What a minibinder needs against an NtrC family response regulator

The target is a DNA-binding NtrC family response regulator from Acidobacteriaceae.

Target sequence: MPEMIKTGLLLVDDDDDLRETLRLILEHGGFEVLSAGNVNDALKLIGANIFDVLVSDLHVPNDGDGLTVVSGVRHSNPKAVTVIFSAHPEMKAAAAAILAQTDEVFVSHRPS
Starting binder, 64 residues: SLEEEATEYAEELKEMAKEFHKLLVKLIRGEGDEEEIRRELDELEEEMEIVLKAFKEVIREARQ

Backbone model:
Amino acid sequence: MPEMIKTGLLLVDDDDDLRETLRLILEHGGFEVLSAGNVNDALKLIGANIFDVLVSDLHVPNDGDGLTVVSGVRHSNPKAVTVIFSAHPEMKAAAAAILAQTDEVFVSHRPS
Amino acid sequence: SLEEEATEYAEELKEMAKEFHKLLVKLIRGEGDEEEIRRELDELEEEMEIVLKAFKEVIREARQ
């Protein structure tokens, strides 16, 4: 009997050690995880696989690269759940606002 | 929203993964109190399990 693929998760993070540790944690949780350290490798995986979940750093390695990966995953699977990490809380809010608007939007965020 | 909840749990997992890695590096380098570090790893693993279950539940709901 061919083994059915579990919930497919794409993990994108340019920190190799953190990415491997997080991959193992997520696999323990029951996900089938593929990972990439940059946008180009992530896009190659998206071209060859269907993912149900995306977990990506916003910075991979440049600010905003994570949003490119989100666009790719959503194009391939519109039902995918997409998660963007940010080390900067203000960038997290900006990324969420961009994703809610469906198109790329330049968002300036200044904390008071 | 379910995506916001999933993001919060994933951020917790990422923070815990960073801490887990730091503790493992300390063990490998022989830095600090080995017994204390192992206890911290055990506690962190338990917390990660709880957050993993929550993350999986939110993902499951979001995919419906």

Every structure and every outcome below is computed from models of the complex; none has been measured in an experiment.

1. What happens with K to A at position 56 of the binder? K56 sits on the binder's second helix, where its long charged side chain only grazes G29 and F31 of the target.

Result: The change is predicted to be beneficial, by a plain margin, and the mutant becomes the incumbent. A56 now rests against the target's F31. A likely reason is that a small nonpolar side chain suits an aromatic neighbor better than a charged one does.

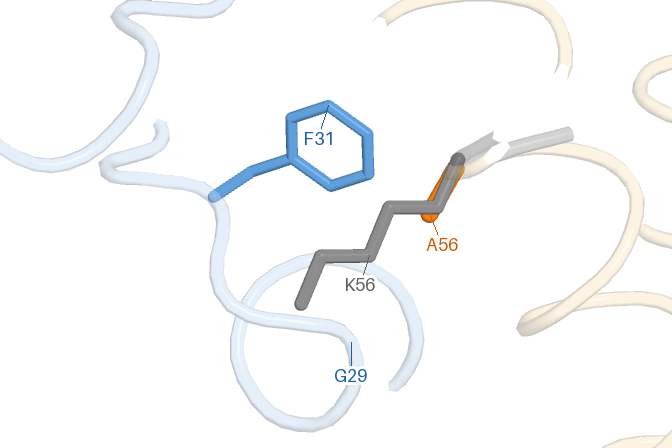
K to A at position 56, with the old side chain in gray, the new one in orange and the target's G29 and F31 in blue. Each close-up shows one of several predicted models, with close polar atoms joined by dashes; some don't hold up in repeat predictions, and the text doesn't count them.

2. Can two tyrosines serve on the second helix, with E to Y at position 49 and F to Y at position 55? In the incumbent, E49 hydrogen-bonds to the target's H28, while F55 lies against L26 and F31.

Result: The pair is strongly disfavored by the calculation, and the incumbent stays. The model finds no reliable placement for this mutant, so its contacts cannot be read. Tyrosine adds a polar hydroxyl where F55 meets nonpolar residues, which may hurt, but the two changes come together and the blame cannot be divided.

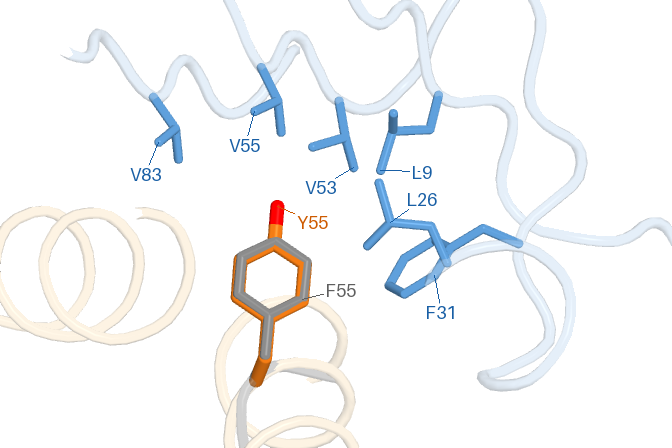
F to Y at position 55, laid onto the earlier design's pose, with the target's L9, L26, F31, V53, V55 and V83.

3. Does the charge at position 3 matter? The change is E to N, near the start of the binder's first helix, where E3 makes only slight contact with A80, V81 and T82 of the target.

Result: The calculation sees the change as neutral, and the incumbent is kept. N3 has no lasting contact with the target. Since E3 has little hold there to begin with, little seems to be lost.

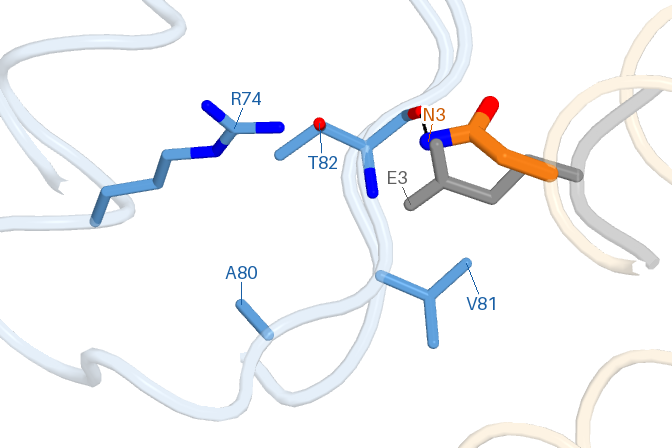
E to N at position 3, with the target's R74, A80, V81 and T82.

4. What do two conservative changes do side by side, M to I at position 48 and E to D at position 49? Both residues are on the second helix. M48 lies against the target's I25, and E49 hydrogen-bonds to H28.

Result: This mutant is strongly favored by the calculation, and both changes are carried forward in a new incumbent. I48 keeps the contact with I25, whereas the shorter D49 has no steady partner on the target. The listed contacts do not explain so large a gain, and nothing here shows which change brings it.

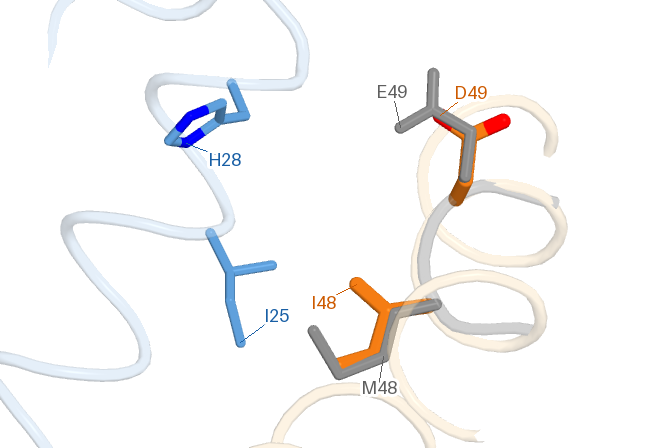
M to I at position 48 and E to D at position 49, with the target's I25 and H28.

5. How does the first helix take two larger side chains, A to L at position 6 and K to Y at position 14? A6 just reaches the target's V83. K14 forms salt bridges with D13 and D57 and also lies against L18 and F85.

Result: The pair is predicted to be deleterious, and the incumbent remains. L6 now sits firmly against V83, and Y14 hydrogen-bonds to D13 while touching D13, L18, L22 and F85. Against that, the salt bridges are gone, and the binder's A10 loses its contact with F85. Either change could be the cause, and the contacts do not settle which.

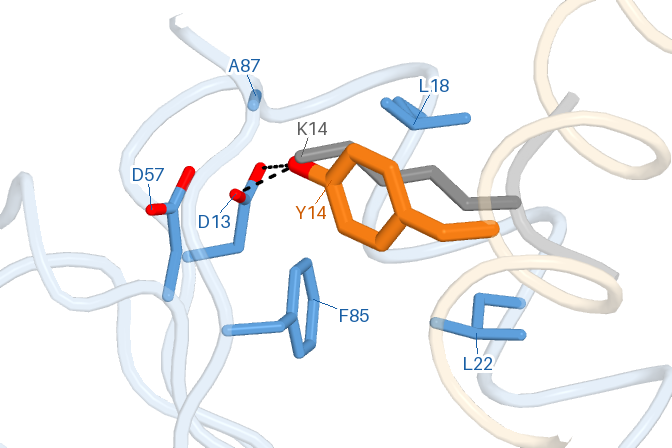
K to Y at position 14, with the target's D13, L18, L22, D57, F85 and A87.

6. What follows from E to Q at position 3 together with A to I at position 62? In the incumbent, E3 forms a salt bridge with the target's R74. A62, near the end of the second helix, scarcely meets V81.

Result: The pair is favored by the calculation, plainly though not dramatically, and both changes enter the incumbent. The Q3 side chain hydrogen-bonds to the backbone of T82, and I62 packs against V81. A salt bridge between the binder's E11 and the target's K92 disappears. Extra nonpolar surface beside a valine probably helps, but the shares of the two changes are not separated.

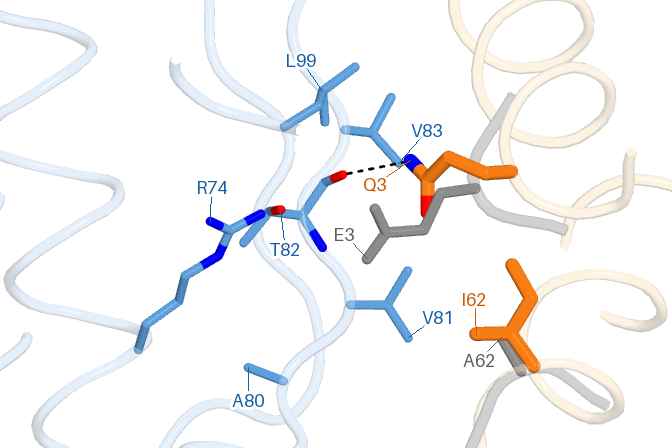
E to Q at position 3 and A to I at position 62, with the target's R74, A80, V81, T82, V83 and L99.

7. Would a nonpolar side chain do better beside an aromatic one? The change is E to L at position 11, on the first helix, where E11 lies against the target's F85.

Result: The mutant is predicted to be neutral, so the incumbent holds its place. L11 does not keep a steady contact with F85 or any other target residue. The contact E11 makes with F85 therefore seems to count for little in the calculation.

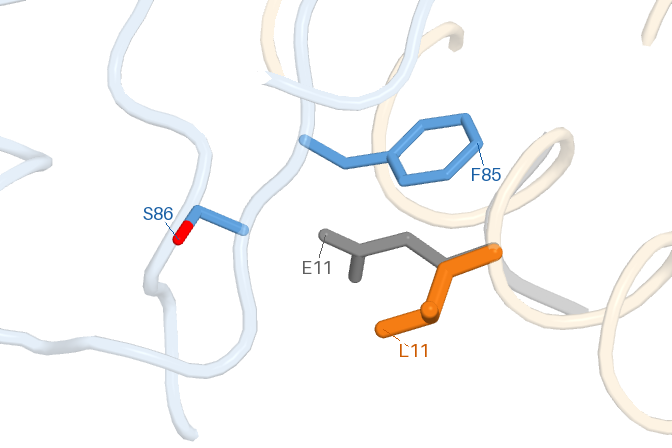
E to L at position 11, with the target's F85 and S86.

8. What if position 49 goes from D to M? In the incumbent, D49 comes only marginally close to the target's H28.

Result: The change is disfavored by the calculation, and D49 stays. M49 does make fuller contact with H28, yet the binder's I59, further along the same helix, loses its contact with V81. More contact at one position is evidently not enough; a nonpolar side chain may be a poor match for a polar histidine.

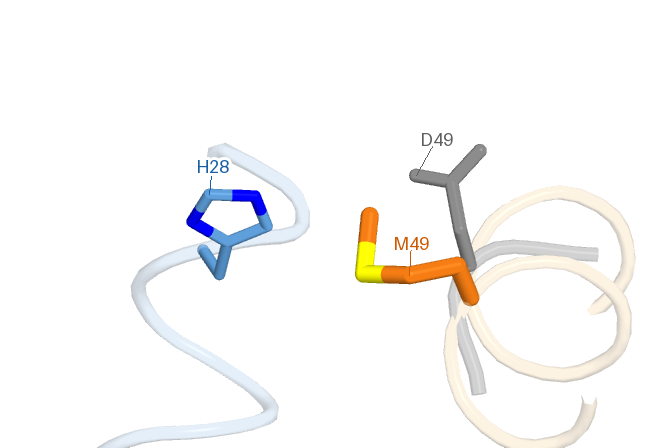
D to M at position 49, with the target's H28.

9. How do K to H at position 14 and F to A at position 55 fare together? K14 holds its salt bridges with the target's D13 and D57 and touches L18 and F85. F55, on the other helix, covers L26 and F31.

Result: The double mutant is predicted to be strongly deleterious, and the incumbent is unchanged. No trustworthy pose emerges, so there are no new contacts to describe. Alanine is much smaller than phenylalanine and would leave L26 and F31 less covered, but the histidine may contribute too.

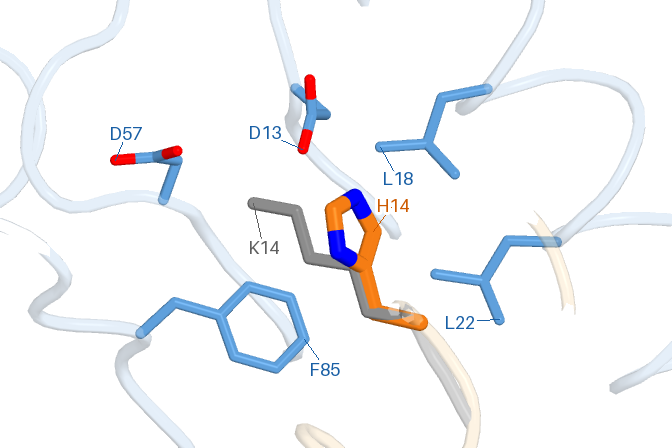
K to H at position 14, laid onto the earlier design's pose, with the target's D13, L18, L22, D57 and F85.

10. Is any large nonpolar side chain enough at position 55? Here F to L is the only change, so the effect belongs to this position. F55 rests on the target's L26 and F31.

Result: The calculation strongly disfavors leucine, and F55 remains in the incumbent. L55 just brushes L26 and no longer reaches F31. The salt bridge between the binder's E11 and the target's K92 returns, without making up the loss. The likely reason is that leucine lacks the flat aromatic ring that meets F31.

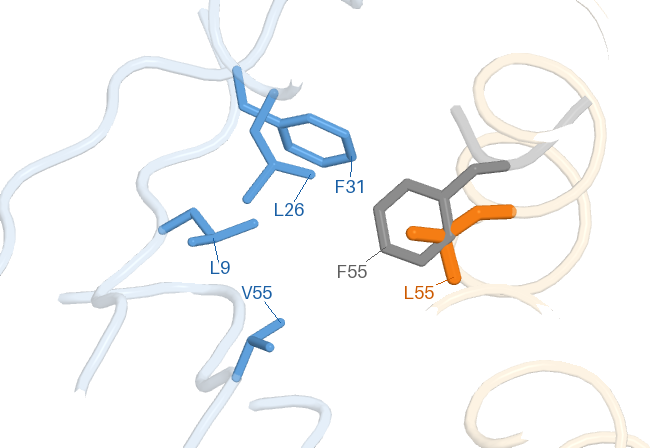
F to L at position 55, with the target's L9, L26, F31 and V55.

11. Can the end of the second helix be trimmed, with I to V at position 59 and R to L at position 63? I59 touches the target's F31, V53 and V81. R63 hydrogen-bonds to T7, forms a salt bridge with D52 and lies against D52 and V81.

Result: Taken together, the changes make next to no predicted difference, and the incumbent stays. V59 keeps only F31, while L63 still lies against D52 and V81. The binder's E11 again pairs with the target's K92, which may offset part of what is lost, though the contacts cannot prove it.

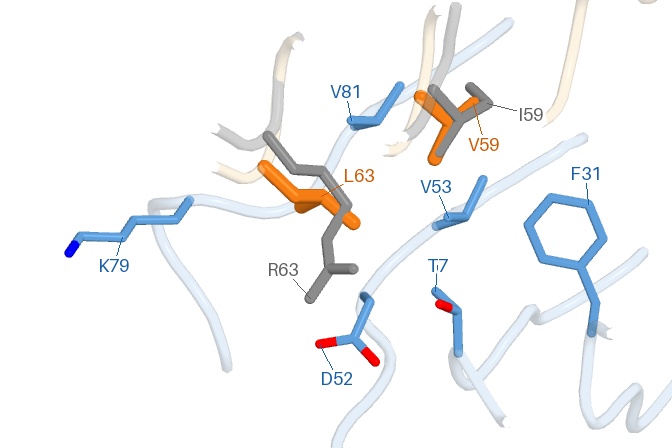
I to V at position 59 and R to L at position 63, with the target's T7, F31, D52, V53, K79 and V81.

12. And what does position 63 do alone, when R becomes M? The incumbent's R63 has the same partners as before: a hydrogen bond to the target's T7, a salt bridge with D52, and contact with D52 and V81.

Result: The mutant is predicted to be neutral, and the incumbent is retained. M63 rests against T7 and D52 without any charge pairing. The salt bridge appears to be worth little in the calculation, perhaps because a long, flexible side chain can still cover the same spot.

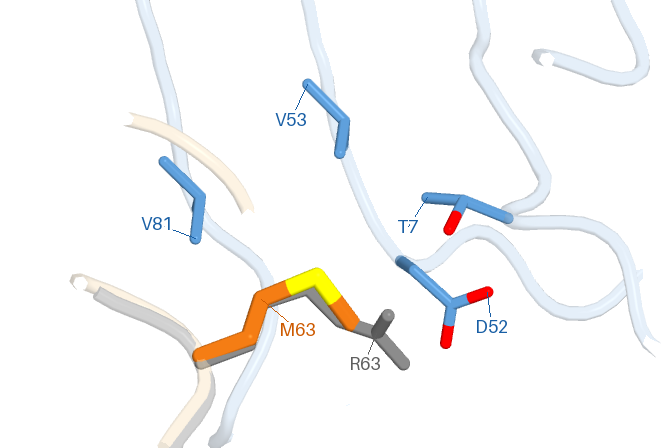
R to M at position 63, with the target's T7, D52, V53 and V81.

13. Does the middle of the second helix accept a polar ring? The change is L to H at position 52, where L52 lies against I25, L26, H28 and G29 of the target.

Result: The change is strongly disfavored by the calculation, and L52 is kept. H52 still meets H28 and G29 but gives up both I25 and L26. A polar side chain is probably a poor replacement for leucine beside those two nonpolar residues.

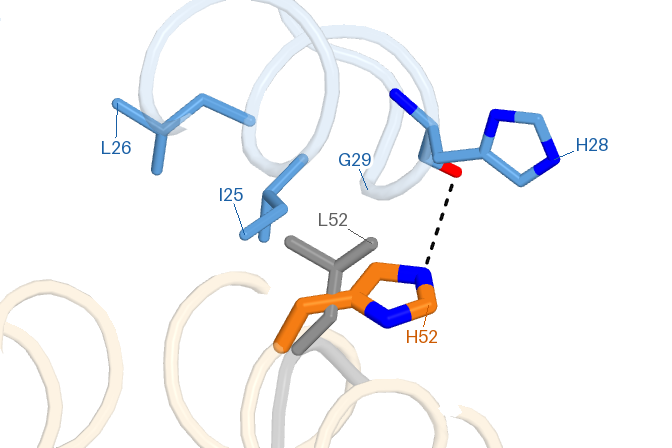
L to H at position 52, with the target's I25, L26, H28 and G29.

14. What comes of K to Y at position 14 when it is paired with L to I at position 52? K14 bridges the target's D13 and D57 and touches L18 and F85; L52 covers I25, L26, H28 and G29.

Result: The combination is predicted to be neutral, leaving the incumbent in place. Y14 lies against D13, L18, L22, F85 and A87, and I52 retains I25, L26 and G29. The broad contact of the tyrosine may compensate for the missing salt bridges, and isoleucine is as nonpolar as leucine, but a small gain and a small loss could also be cancelling out.

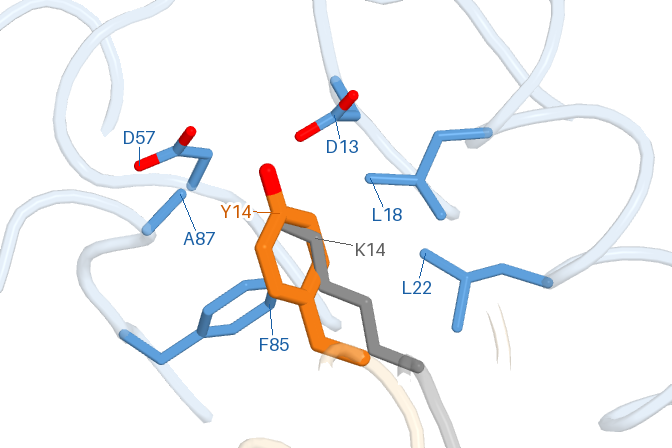
K to Y at position 14, with the target's D13, L18, L22, D57, F85 and A87.

15. How does Q to Y at position 3 perform alongside F to L at position 55? The side chain of Q3 hydrogen-bonds to the backbone of the target's T82, and F55 packs against L26 and F31.

Result: This mutant is predicted to be strongly deleterious, and the incumbent stands. Y3 makes only faint contact with V81, T82 and D103, and L55 has no stable partner, although E11 of the binder regains K92. Leucine at position 55 is already strongly disfavored alone, which is probably enough to account for the result; the effect of Y3 remains unknown.

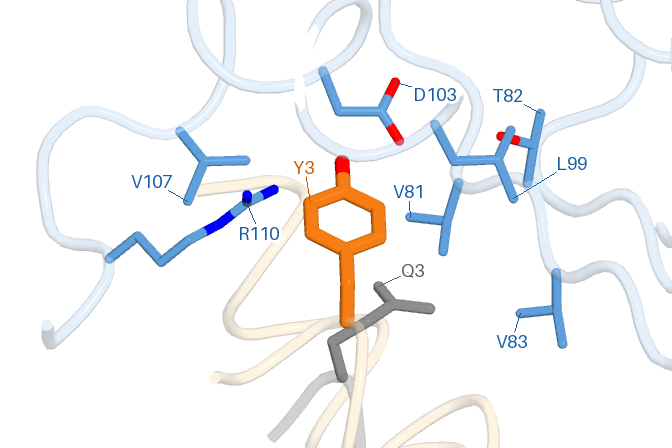
Q to Y at position 3, with the target's V81, T82, V83, L99, D103, V107 and R110.

16. Does the shape of the nonpolar side chain matter at position 62? The change is I to L, and I62 lies against the target's V81.

Result: The calculation finds no real difference, and the incumbent is not replaced. L62 keeps V81. Elsewhere, the binder's E11 gains a hydrogen bond to the backbone of S86 and a salt bridge with K92, while I59 loses V81. Isoleucine and leucine are alike in size and polarity, which fits the even result.

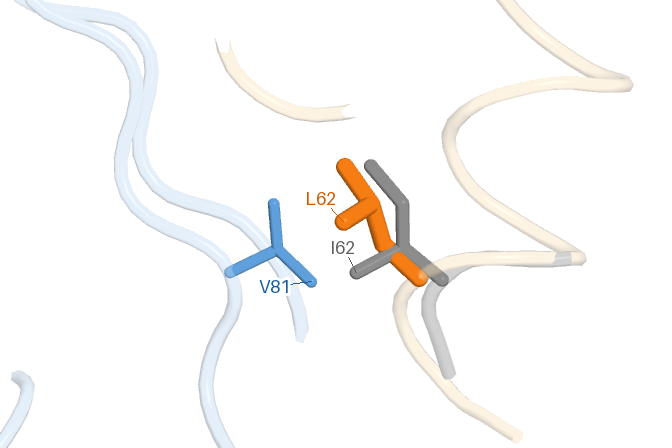
I to L at position 62, with the target's V81.

17. What if the same position carries a charge, with I to E at position 62? Once more, the residue being replaced rests on the target's V81.

Result: The change is predicted to be deleterious, and I62 stays. E62 still touches V81, so the contact itself survives. What differs is its character: a charged side chain is likely a worse companion for valine than a nonpolar one.

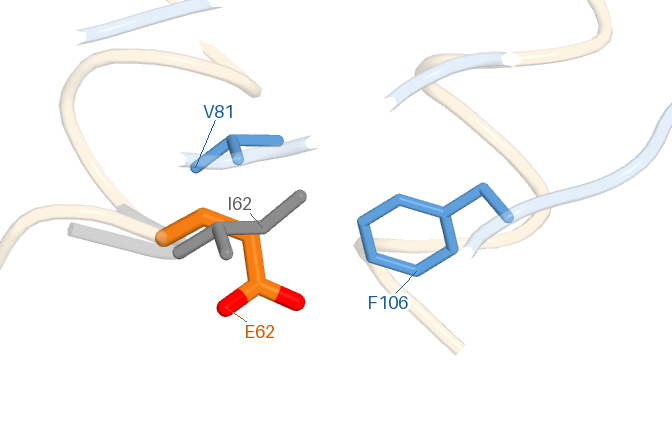
I to E at position 62, with the target's V81 and F106.

18. Can the second helix bear more polarity, with F to Y at position 55 and I to T at position 59? F55 lies against the target's L26 and F31, and I59 against F31, V53 and V81.

Result: The pair is strongly disfavored by the calculation, and the incumbent is kept. The binder takes up a different pose, in which Y55 meets T21 and T59 has no steady contact. Both changes add a hydroxyl to a nonpolar patch, a plausible reason for the shift, but their effects cannot be told apart.

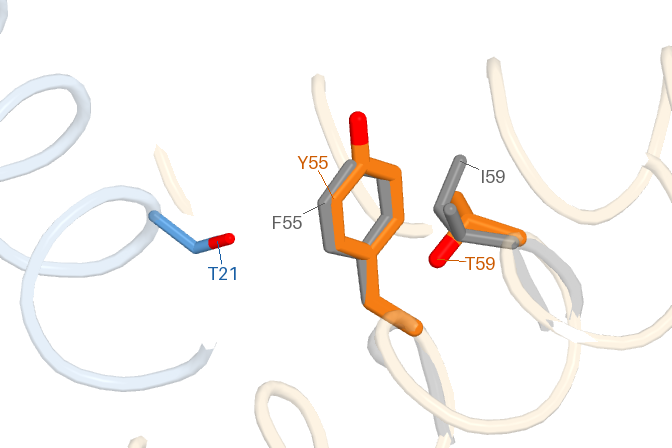
F to Y at position 55 and I to T at position 59, with the old binder laid onto the new pose and the target's T21.

The incumbent after the last trial is the mutant from trial 6. It differs from the starting design by E3Q, M48I, E49D, K56A and A62I, and the calculation strongly favors it over that start.

Final binder: SLQEEATEYAEELKEMAKEFHKLLVKLIRGEGDEEEIRRELDELEEEIDIVLKAFAEVIREIRQ

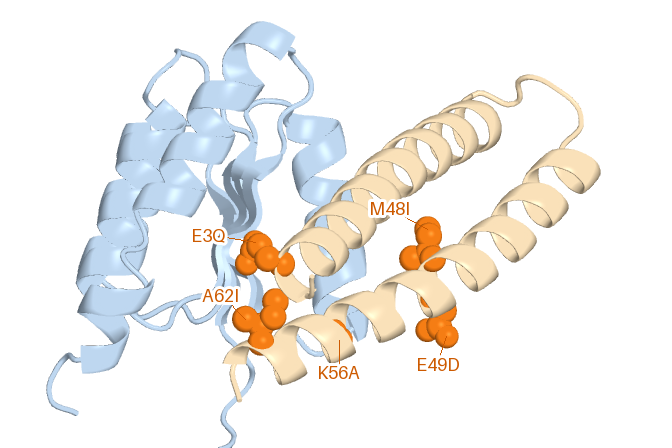
The whole final complex, with the target in pale blue, the binder in pale orange and the side chains that differ from the start as orange spheres.

What does this target want from a binder? The predictions favor a second helix that presents a nonpolar face. Position 55 is the clearest case: phenylalanine covers the target's L26 and F31, leucine alone is strongly disfavored, and alanine and tyrosine fail in pairs that leave their own share uncertain. Position 52 wants a nonpolar side chain against I25 and L26; histidine is strongly disfavored, while isoleucine is tolerated in the one pair that includes it. Position 62 takes isoleucine or leucine beside V81, but not glutamate. At position 56, small alanine beside F31 is preferred to lysine. Position 59 faces F31, V53 and V81, and valine there is tolerated together with a change at position 63.

Other positions give softer lessons. I48 and D49 arrive together with a large predicted gain that the contacts do not explain, and methionine at 49 is disfavored. On the first helix, K14 pairs with D13 and D57, yet tyrosine there is disfavored in one pair and neutral in another, so the need for a charge is unproven. Q3 comes in with I62, and its own value is not isolated. Positions 11 and 63 tolerate the loss of their charges.

What the predictions advise against is shrinking the aromatic side chain at 55, or placing polar or charged groups against the target's nonpolar residues at 52 and 62. They also caution against judging a change by its contacts alone, since some mutants gain contacts and still fare worse.